# Designing a minibinder for a MarR family regulator

The target is a MarR family transcriptional regulator from Actinomycetes.

Target sequence: MQPHWLDEQEQLAWRSYLAASRAIEEAIQGQLQRDADIPHIYYEILVRLSEAPDRMLRMSDLAERSLSSRSRLSHAVSRLEERGWITRRASPDDGRGMLASLTEQGMAAVVKIAPGHVNAVREQIFDRLTPEQVKQLQEIGEAIVGGPVNF

Starting binder: MSRLFRLARRLARRMLREARRRIRRRRDGDDEAFEALARFLEAFLASAGDPDGERASVRRAYRTLALFAYQRGMAPPEVERALEALERELQ

Here is the predicted structure of the unmutated complex.
């Protein structure tokens, strides 16, 4: 079967997307490394827990909304637990499920990290875009994902 | 009621109104987070506040308020100033 080759504009857009995605991740990872000595996935987990009722989620719920693999998620939760930022315990109703909870120390860490993280996102992405481009970025992301992005 | 507690309650009421506005707009993935925030703030505002536990209660509220302000774009200048004032008083 003959593939449908990308045309010149599609090739430029594809390469631009890849370059932008890499640059953004490097900048965000660099900021989190400097300010908190953590990978980006650790910060994502902490934020999701901080926004959950009682700062607690089932591990299955955390995995369902993660963009990372289950093994990377499990490793990250273990490392965050070692730091005292998360605790885990067996679900009283499930018998086999695990609950992850954000500790007060973890919440304090997120609150301390968040301003610098938002500034890094702003500098790397949104300060470089027009308001129209910001709207288009949302629309492009939703088109690729196949619906609204729900984190 | 202490100055610290009054400041925290004023900010909580403002952010509760914003959380409720976000829920009404039915912006997709934000509903769960803003419902959790609204429940937390409703409980904080309903508490009578024991003078002996008041500071700890405000510290817990401050952390929630600050996170949502930064992570969900709820920090206009007056909110930022209120958060800074709370942080200073809690040190």

All structures and effects on binding described here are computed predictions, not measurements.

## 1. A36L

Problem: The binder's Ala36, in helix 2, rests against target Pro53. What happens when it becomes leucine?

Solution: Predicted affinity falls, and the starting design remains the baseline. The variant has no reliable placement on the target, perhaps because leucine needs more room than Pro53 leaves.

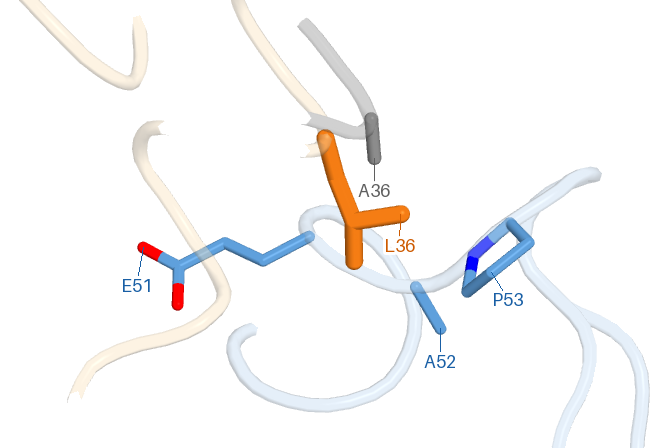
A36L beside target Glu51, Ala52 and Pro53, with the old side chain gray, the new one orange and target residues blue. These views use one predicted model apiece and draw its polar contacts as dashes; some don't hold up in repeat predictions, and the text doesn't count them.

## 2. R63L/Q71H

Problem: In binder helix 3, Arg63 forms a salt bridge with target Glu104 and touches Met107 and Val111. Binder Gln71 hydrogen-bonds to target Tyr43 and touches Val47. How do leucine and histidine compare?

Solution: The variant is predicted to bind better and becomes the baseline. Leu63 lies against target Met107, Ala108 and Val111, while His71 keeps both of glutamine's contacts. Binder Ala66 and Leu67 gain contact with target Val111, though Leu67 leaves Ser50. Leucine plausibly suits this nonpolar patch, but neither swap is tested alone.

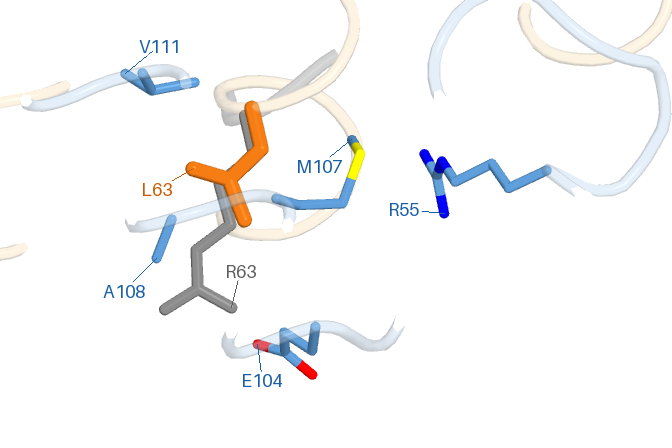
R63L with target Arg55, Glu104, Met107, Ala108 and Val111.

## 3. R59E/F68I

Problem: Binder Arg59 grazes target Glu104 and Ala108, and farther along helix 3, Phe68 leans on target Glu51. What do glutamate and isoleucine do here?

Solution: Predicted affinity falls sharply, with no dependable binding mode. Repulsion from Glu104 and loss of the aromatic ring could both contribute.

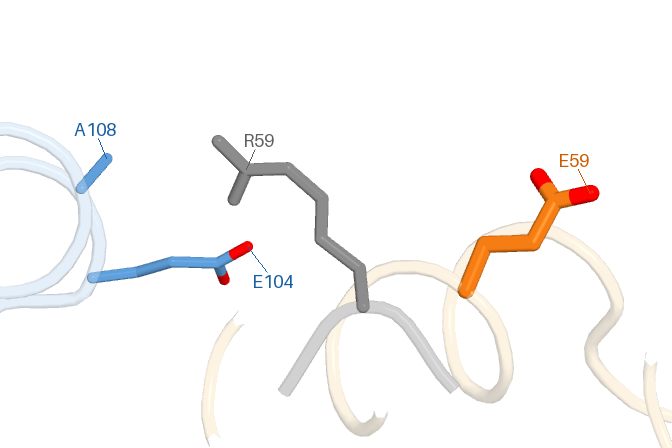
R59E overlaid on the earlier pose, near target Glu104 and Ala108.

## 4. D28S/A36L

Problem: Asp28, in a binder loop, brushes target Pro148, and Ala36 still meets target Pro53. What if they become serine and leucine?

Solution: The calculation disfavors the pair and cannot place the binder confidently. This resembles A36L alone, leaving serine's effect unclear.

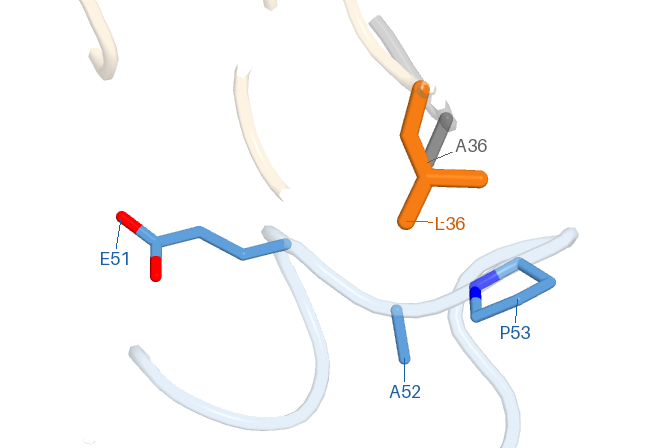
A36L with target Glu51, Ala52 and Pro53.

## 5. E32S/R59L/L67V

Problem: The binder's loop residue Glu32 skims target Glu51, Arg59 skims Glu104 and Ala108, and Leu67 sits against Met107, Val110 and Val111. How do serine, leucine and valine fare?

Solution: The variant is predicted to bind far worse, and its position is uncertain. Two lost charges and a shortened hydrophobic side chain leave several possible causes.

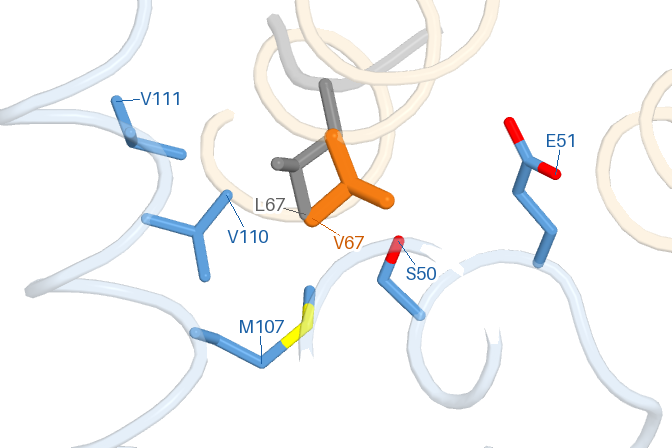
L67V overlaid on the earlier pose, near target Met107, Val110 and Val111.

## 6. R59Q/F68L/Y70M

Problem: Binder Arg59 lies near target Glu104, Phe68 meets Glu51, and Tyr70 covers Ala114 and Pro115. What follows from replacing the charge and both rings?

Solution: Predicted affinity decreases steeply. No trustworthy complex emerges, so contacts cannot tell us which swap matters most.

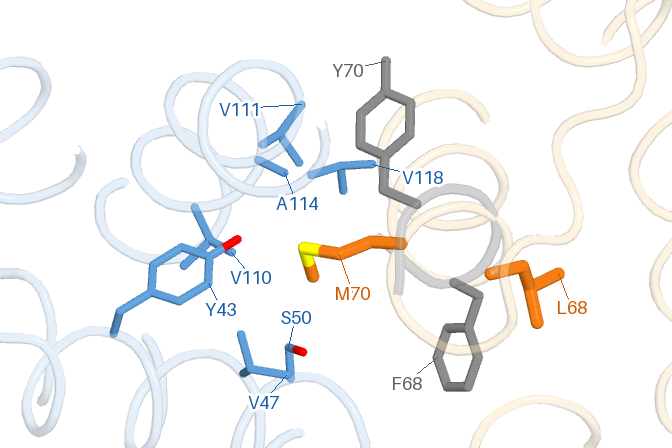
Y70M and F68L overlaid on the earlier pose, with target residues including Tyr43, Val47, Ser50 and Ala114.

## 7. R59Q

Problem: Binder Arg59 makes only light contact with target Glu104 and Ala108. What does glutamine do on its own?

Solution: This variant is predicted to bind worse and has no reliable placement. Arginine's attraction to Glu104 may matter more than the light contact suggests.

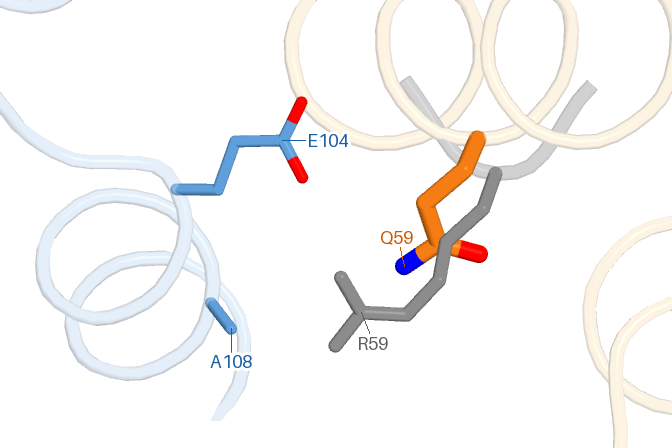
R59Q near target Glu104 and Ala108.

## 8. Y70A

Problem: The binder's Tyr70 lies over target Ala114 and Pro115. What happens when it shrinks to alanine?

Solution: Predicted affinity rises, and Y70A joins the baseline. Ala70 only brushes target Ala114 and Val118. No added packing explains the gain, though the bulky ring may have kept helix 3 from seating comfortably.

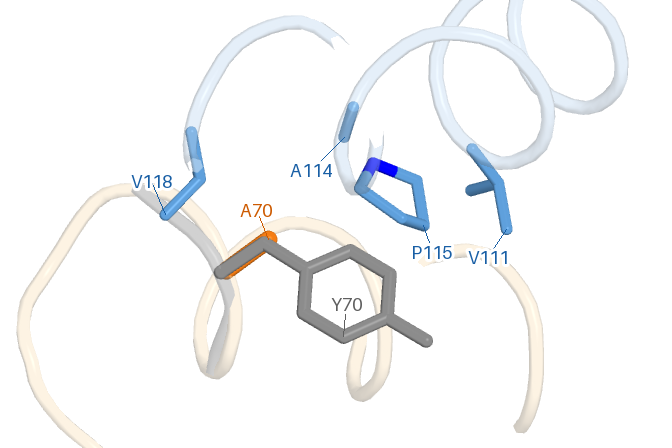
Y70A with target Val111, Ala114, Pro115 and Val118.

## 9. E32F

Problem: Binder Glu32 just reaches target Glu51, another acid. How does an uncharged phenylalanine compare?

Solution: Predicted affinity is essentially unchanged, so the baseline stays. Phe32 finds no lasting partner, although binder Leu63 picks up target Glu104. Position 32 appears to contribute little.

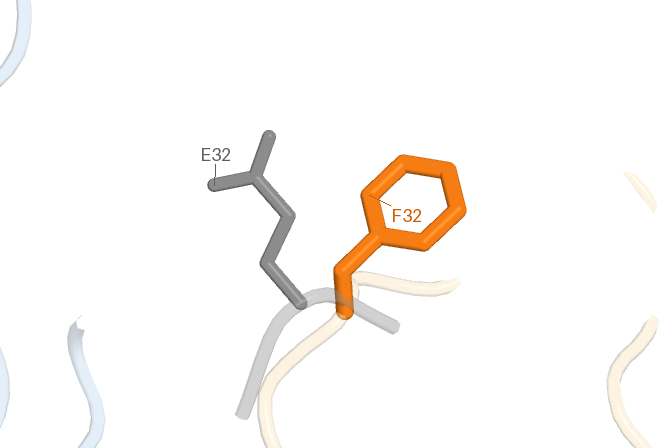
E32F, with no target residue close enough to draw.

## 10. E32S/A33G/F68P

Problem: Binder Ala33 and Phe68 both press against target Glu51, which Glu32 grazes. What comes of serine at 32, glycine at 33 and proline at 68?

Solution: The calculation strongly disfavors the variant and finds no convincing arrangement. Glycine and proline both tend to destabilize helices, so helices 2 and 3 may suffer.

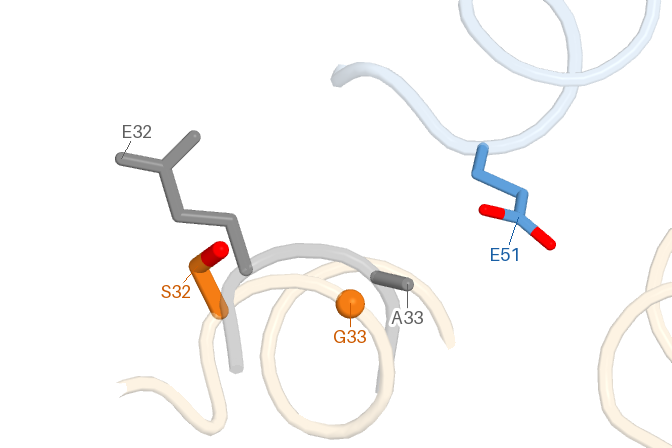
E32S and A33G overlaid on the earlier pose, beside target Glu51.

## 11. A33L/R72F

Problem: Target Glu51 touches binder Ala33 and forms a salt bridge with Arg72, in a binder loop. How do two large hydrophobic replacements fare?

Solution: Predicted affinity falls a long way, leaving the binding mode unresolved. Surrounding an acid with nonpolar groups while removing its partner is probably costly.

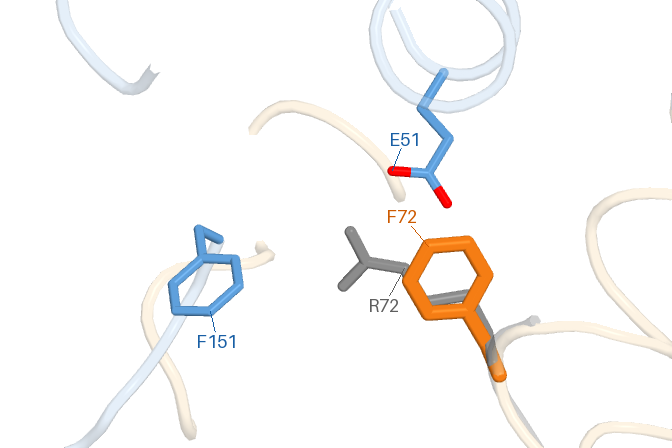
R72F overlaid on the earlier pose, with target Glu51 and Phe151.

## 12. E32F/F40E/L67A

Problem: Binder Glu32 skims target Glu51, Phe40 in helix 2 has no consistent target contact, and Leu67 meets target Met107, Val110 and Val111. What do phenylalanine, glutamate and alanine do together?

Solution: Predicted affinity increases greatly, and all three swaps enter the baseline. Ala67 retains only Met107, Glu40 brushes target Arg55, and Phe32 has no regular partner. In the binder's loop, Arg27 gains a salt bridge to target Glu142 and Gly29 a backbone hydrogen bond to Asn150, although Asp31 approaches the like-charged Glu51.

A smaller residue at 67 may let the binder settle so that this loop engages. E32F was neutral alone, which hints at the other two swaps, but neither is isolated.

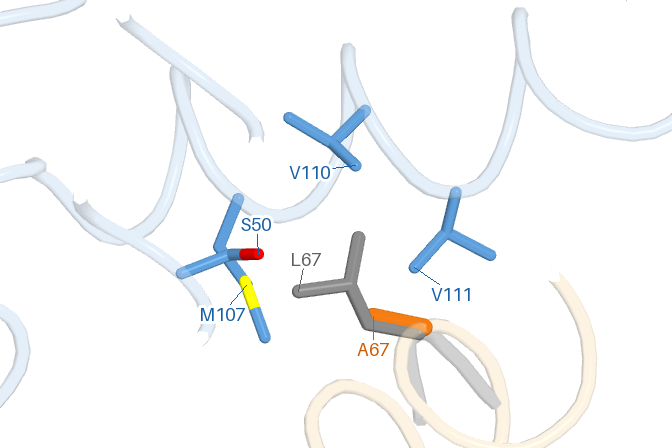
L67A with target Ser50, Met107, Val110 and Val111.

## 13. A33P

Problem: Ala33, at the start of binder helix 2, now only grazes target Glu51. What does proline do there?

Solution: The variant is predicted to bind much worse, with no clear placement. Proline's rigid ring may distort the junction with the neighboring loop.

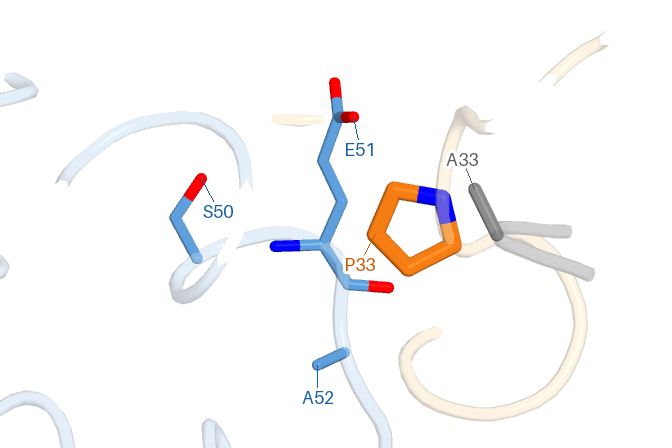
A33P overlaid on the earlier pose, near target Ser50, Glu51 and Ala52.

## 14. T64S

Problem: Thr64, in binder helix 3, hydrogen-bonds to target Arg55. What changes with serine, which keeps the hydroxyl but lacks the methyl?

Solution: Predicted affinity decreases sharply, even though the hydrogen bond survives. Binder Arg27 loses its bridge to target Glu142, while Asp31 leaves target Glu51 and Ala33 settles against it. The methyl may help hold the binder in an orientation that supports the distant bridge.

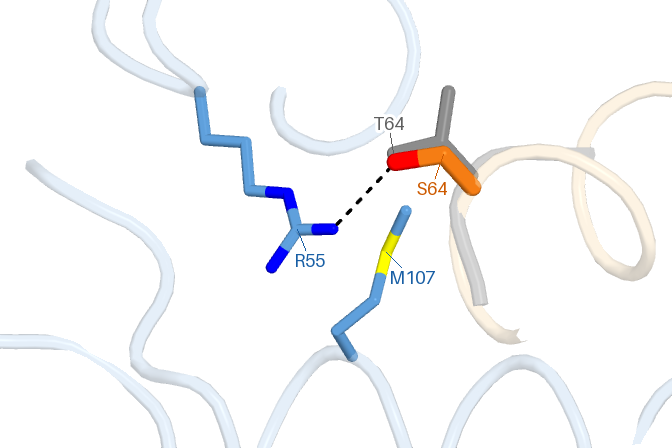
T64S with target Arg55 and Met107.

## 15. F68H

Problem: Binder Phe68 rests on target Glu51. How does histidine's smaller, more polar ring compare?

Solution: It is heavily disfavored by the calculation. His68 makes no sustained target contact, and the binder's loop loses its links to target Glu142 and Asn150. New contacts from binder Asp30, Phe32 and Ala33 to target Arg65, Pro53 and Glu51, respectively, do not compensate. Phenylalanine seems to help position the whole interface.

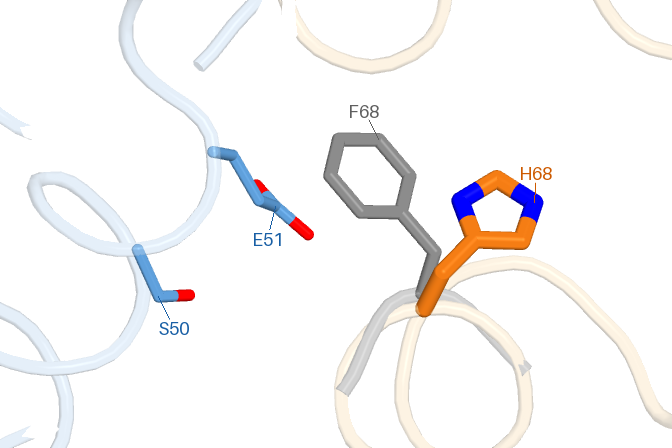
F68H beside target Ser50 and Glu51.

## 16. R13E/R59T

Problem: Arg13, in binder helix 1, has no persistent target contact, while Arg59 now forms a salt bridge with target Glu104. What if they become glutamate and threonine?

Solution: Predicted affinity falls steeply, and the complex is poorly defined. Losing the bridge is a likely cause, consistent with R59Q, though R13E may contribute.

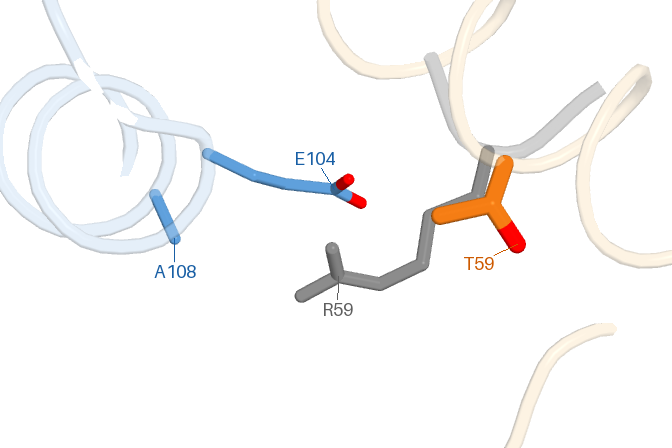
R59T overlaid on the earlier pose, near target Glu104 and Ala108.

## 17. A36L

Problem: Binder Ala36 still sits against target Pro53. How does leucine fare in the current baseline?

Solution: The variant is predicted to bind far worse and again lacks a reliable placement. Crowding at Pro53 would fit all three variants carrying this swap.

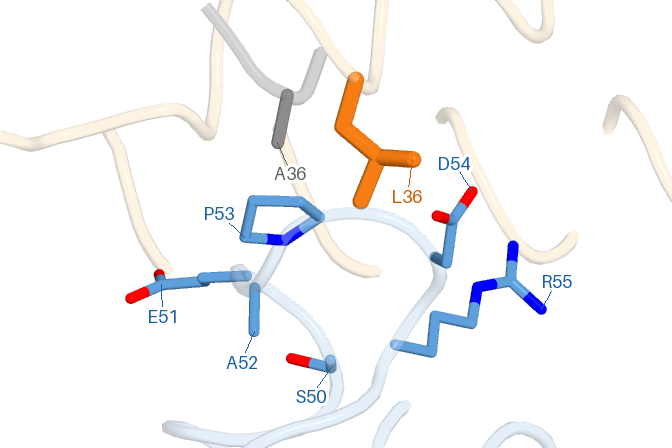
A36L beside target residues Ser50 through Arg55.

## What this target wants

The best design is variant 12, which carries E32F/F40E/R63L/L67A/Y70A/Q71H and is predicted to bind far better than the start.

Final binder: MSRLFRLARRLARRMLREARRRIRRRRDGDDFAFEALARELEAFLASAGDPDGERASVRRAYLTLAAFAAHRGMAPPEVERALEALERELQ

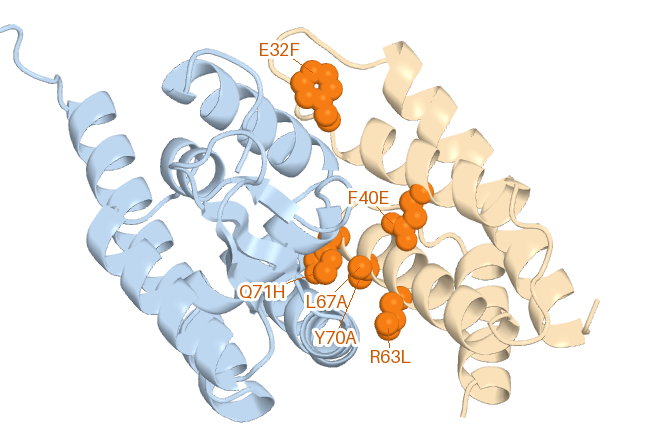
The final complex, with the target pale blue, the binder pale orange and side chains that differ from the start as orange spheres.

The predictions favor an interface built on binder helix 3. Leucine at 63 and alanines at 66 and 67 cover the target's nonpolar patch around Met107 and Val111, and alanine is preferred to tyrosine at 70. Of the retained swaps, only Y70A shows a gain by itself.

Polar contacts surround that patch: binder Arg59 with target Glu104, Thr64 with Arg55, and His71 with Tyr43. Binder Phe68 and Arg72 both engage target Glu51. Beyond helix 3, binder Ala36 fits against target Pro53, and the loop bearing Arg27 and Gly29 reaches target Glu142 and Asn150.

The calculation favors keeping a positive charge at 59, threonine at 64, phenylalanine at 68 and probably arginine at 72. It disfavors leucine's bulk at 36 and proline at 33. Even conservative swaps deserve caution, since T64S and F68H each cost distant loop contacts and much of the predicted affinity.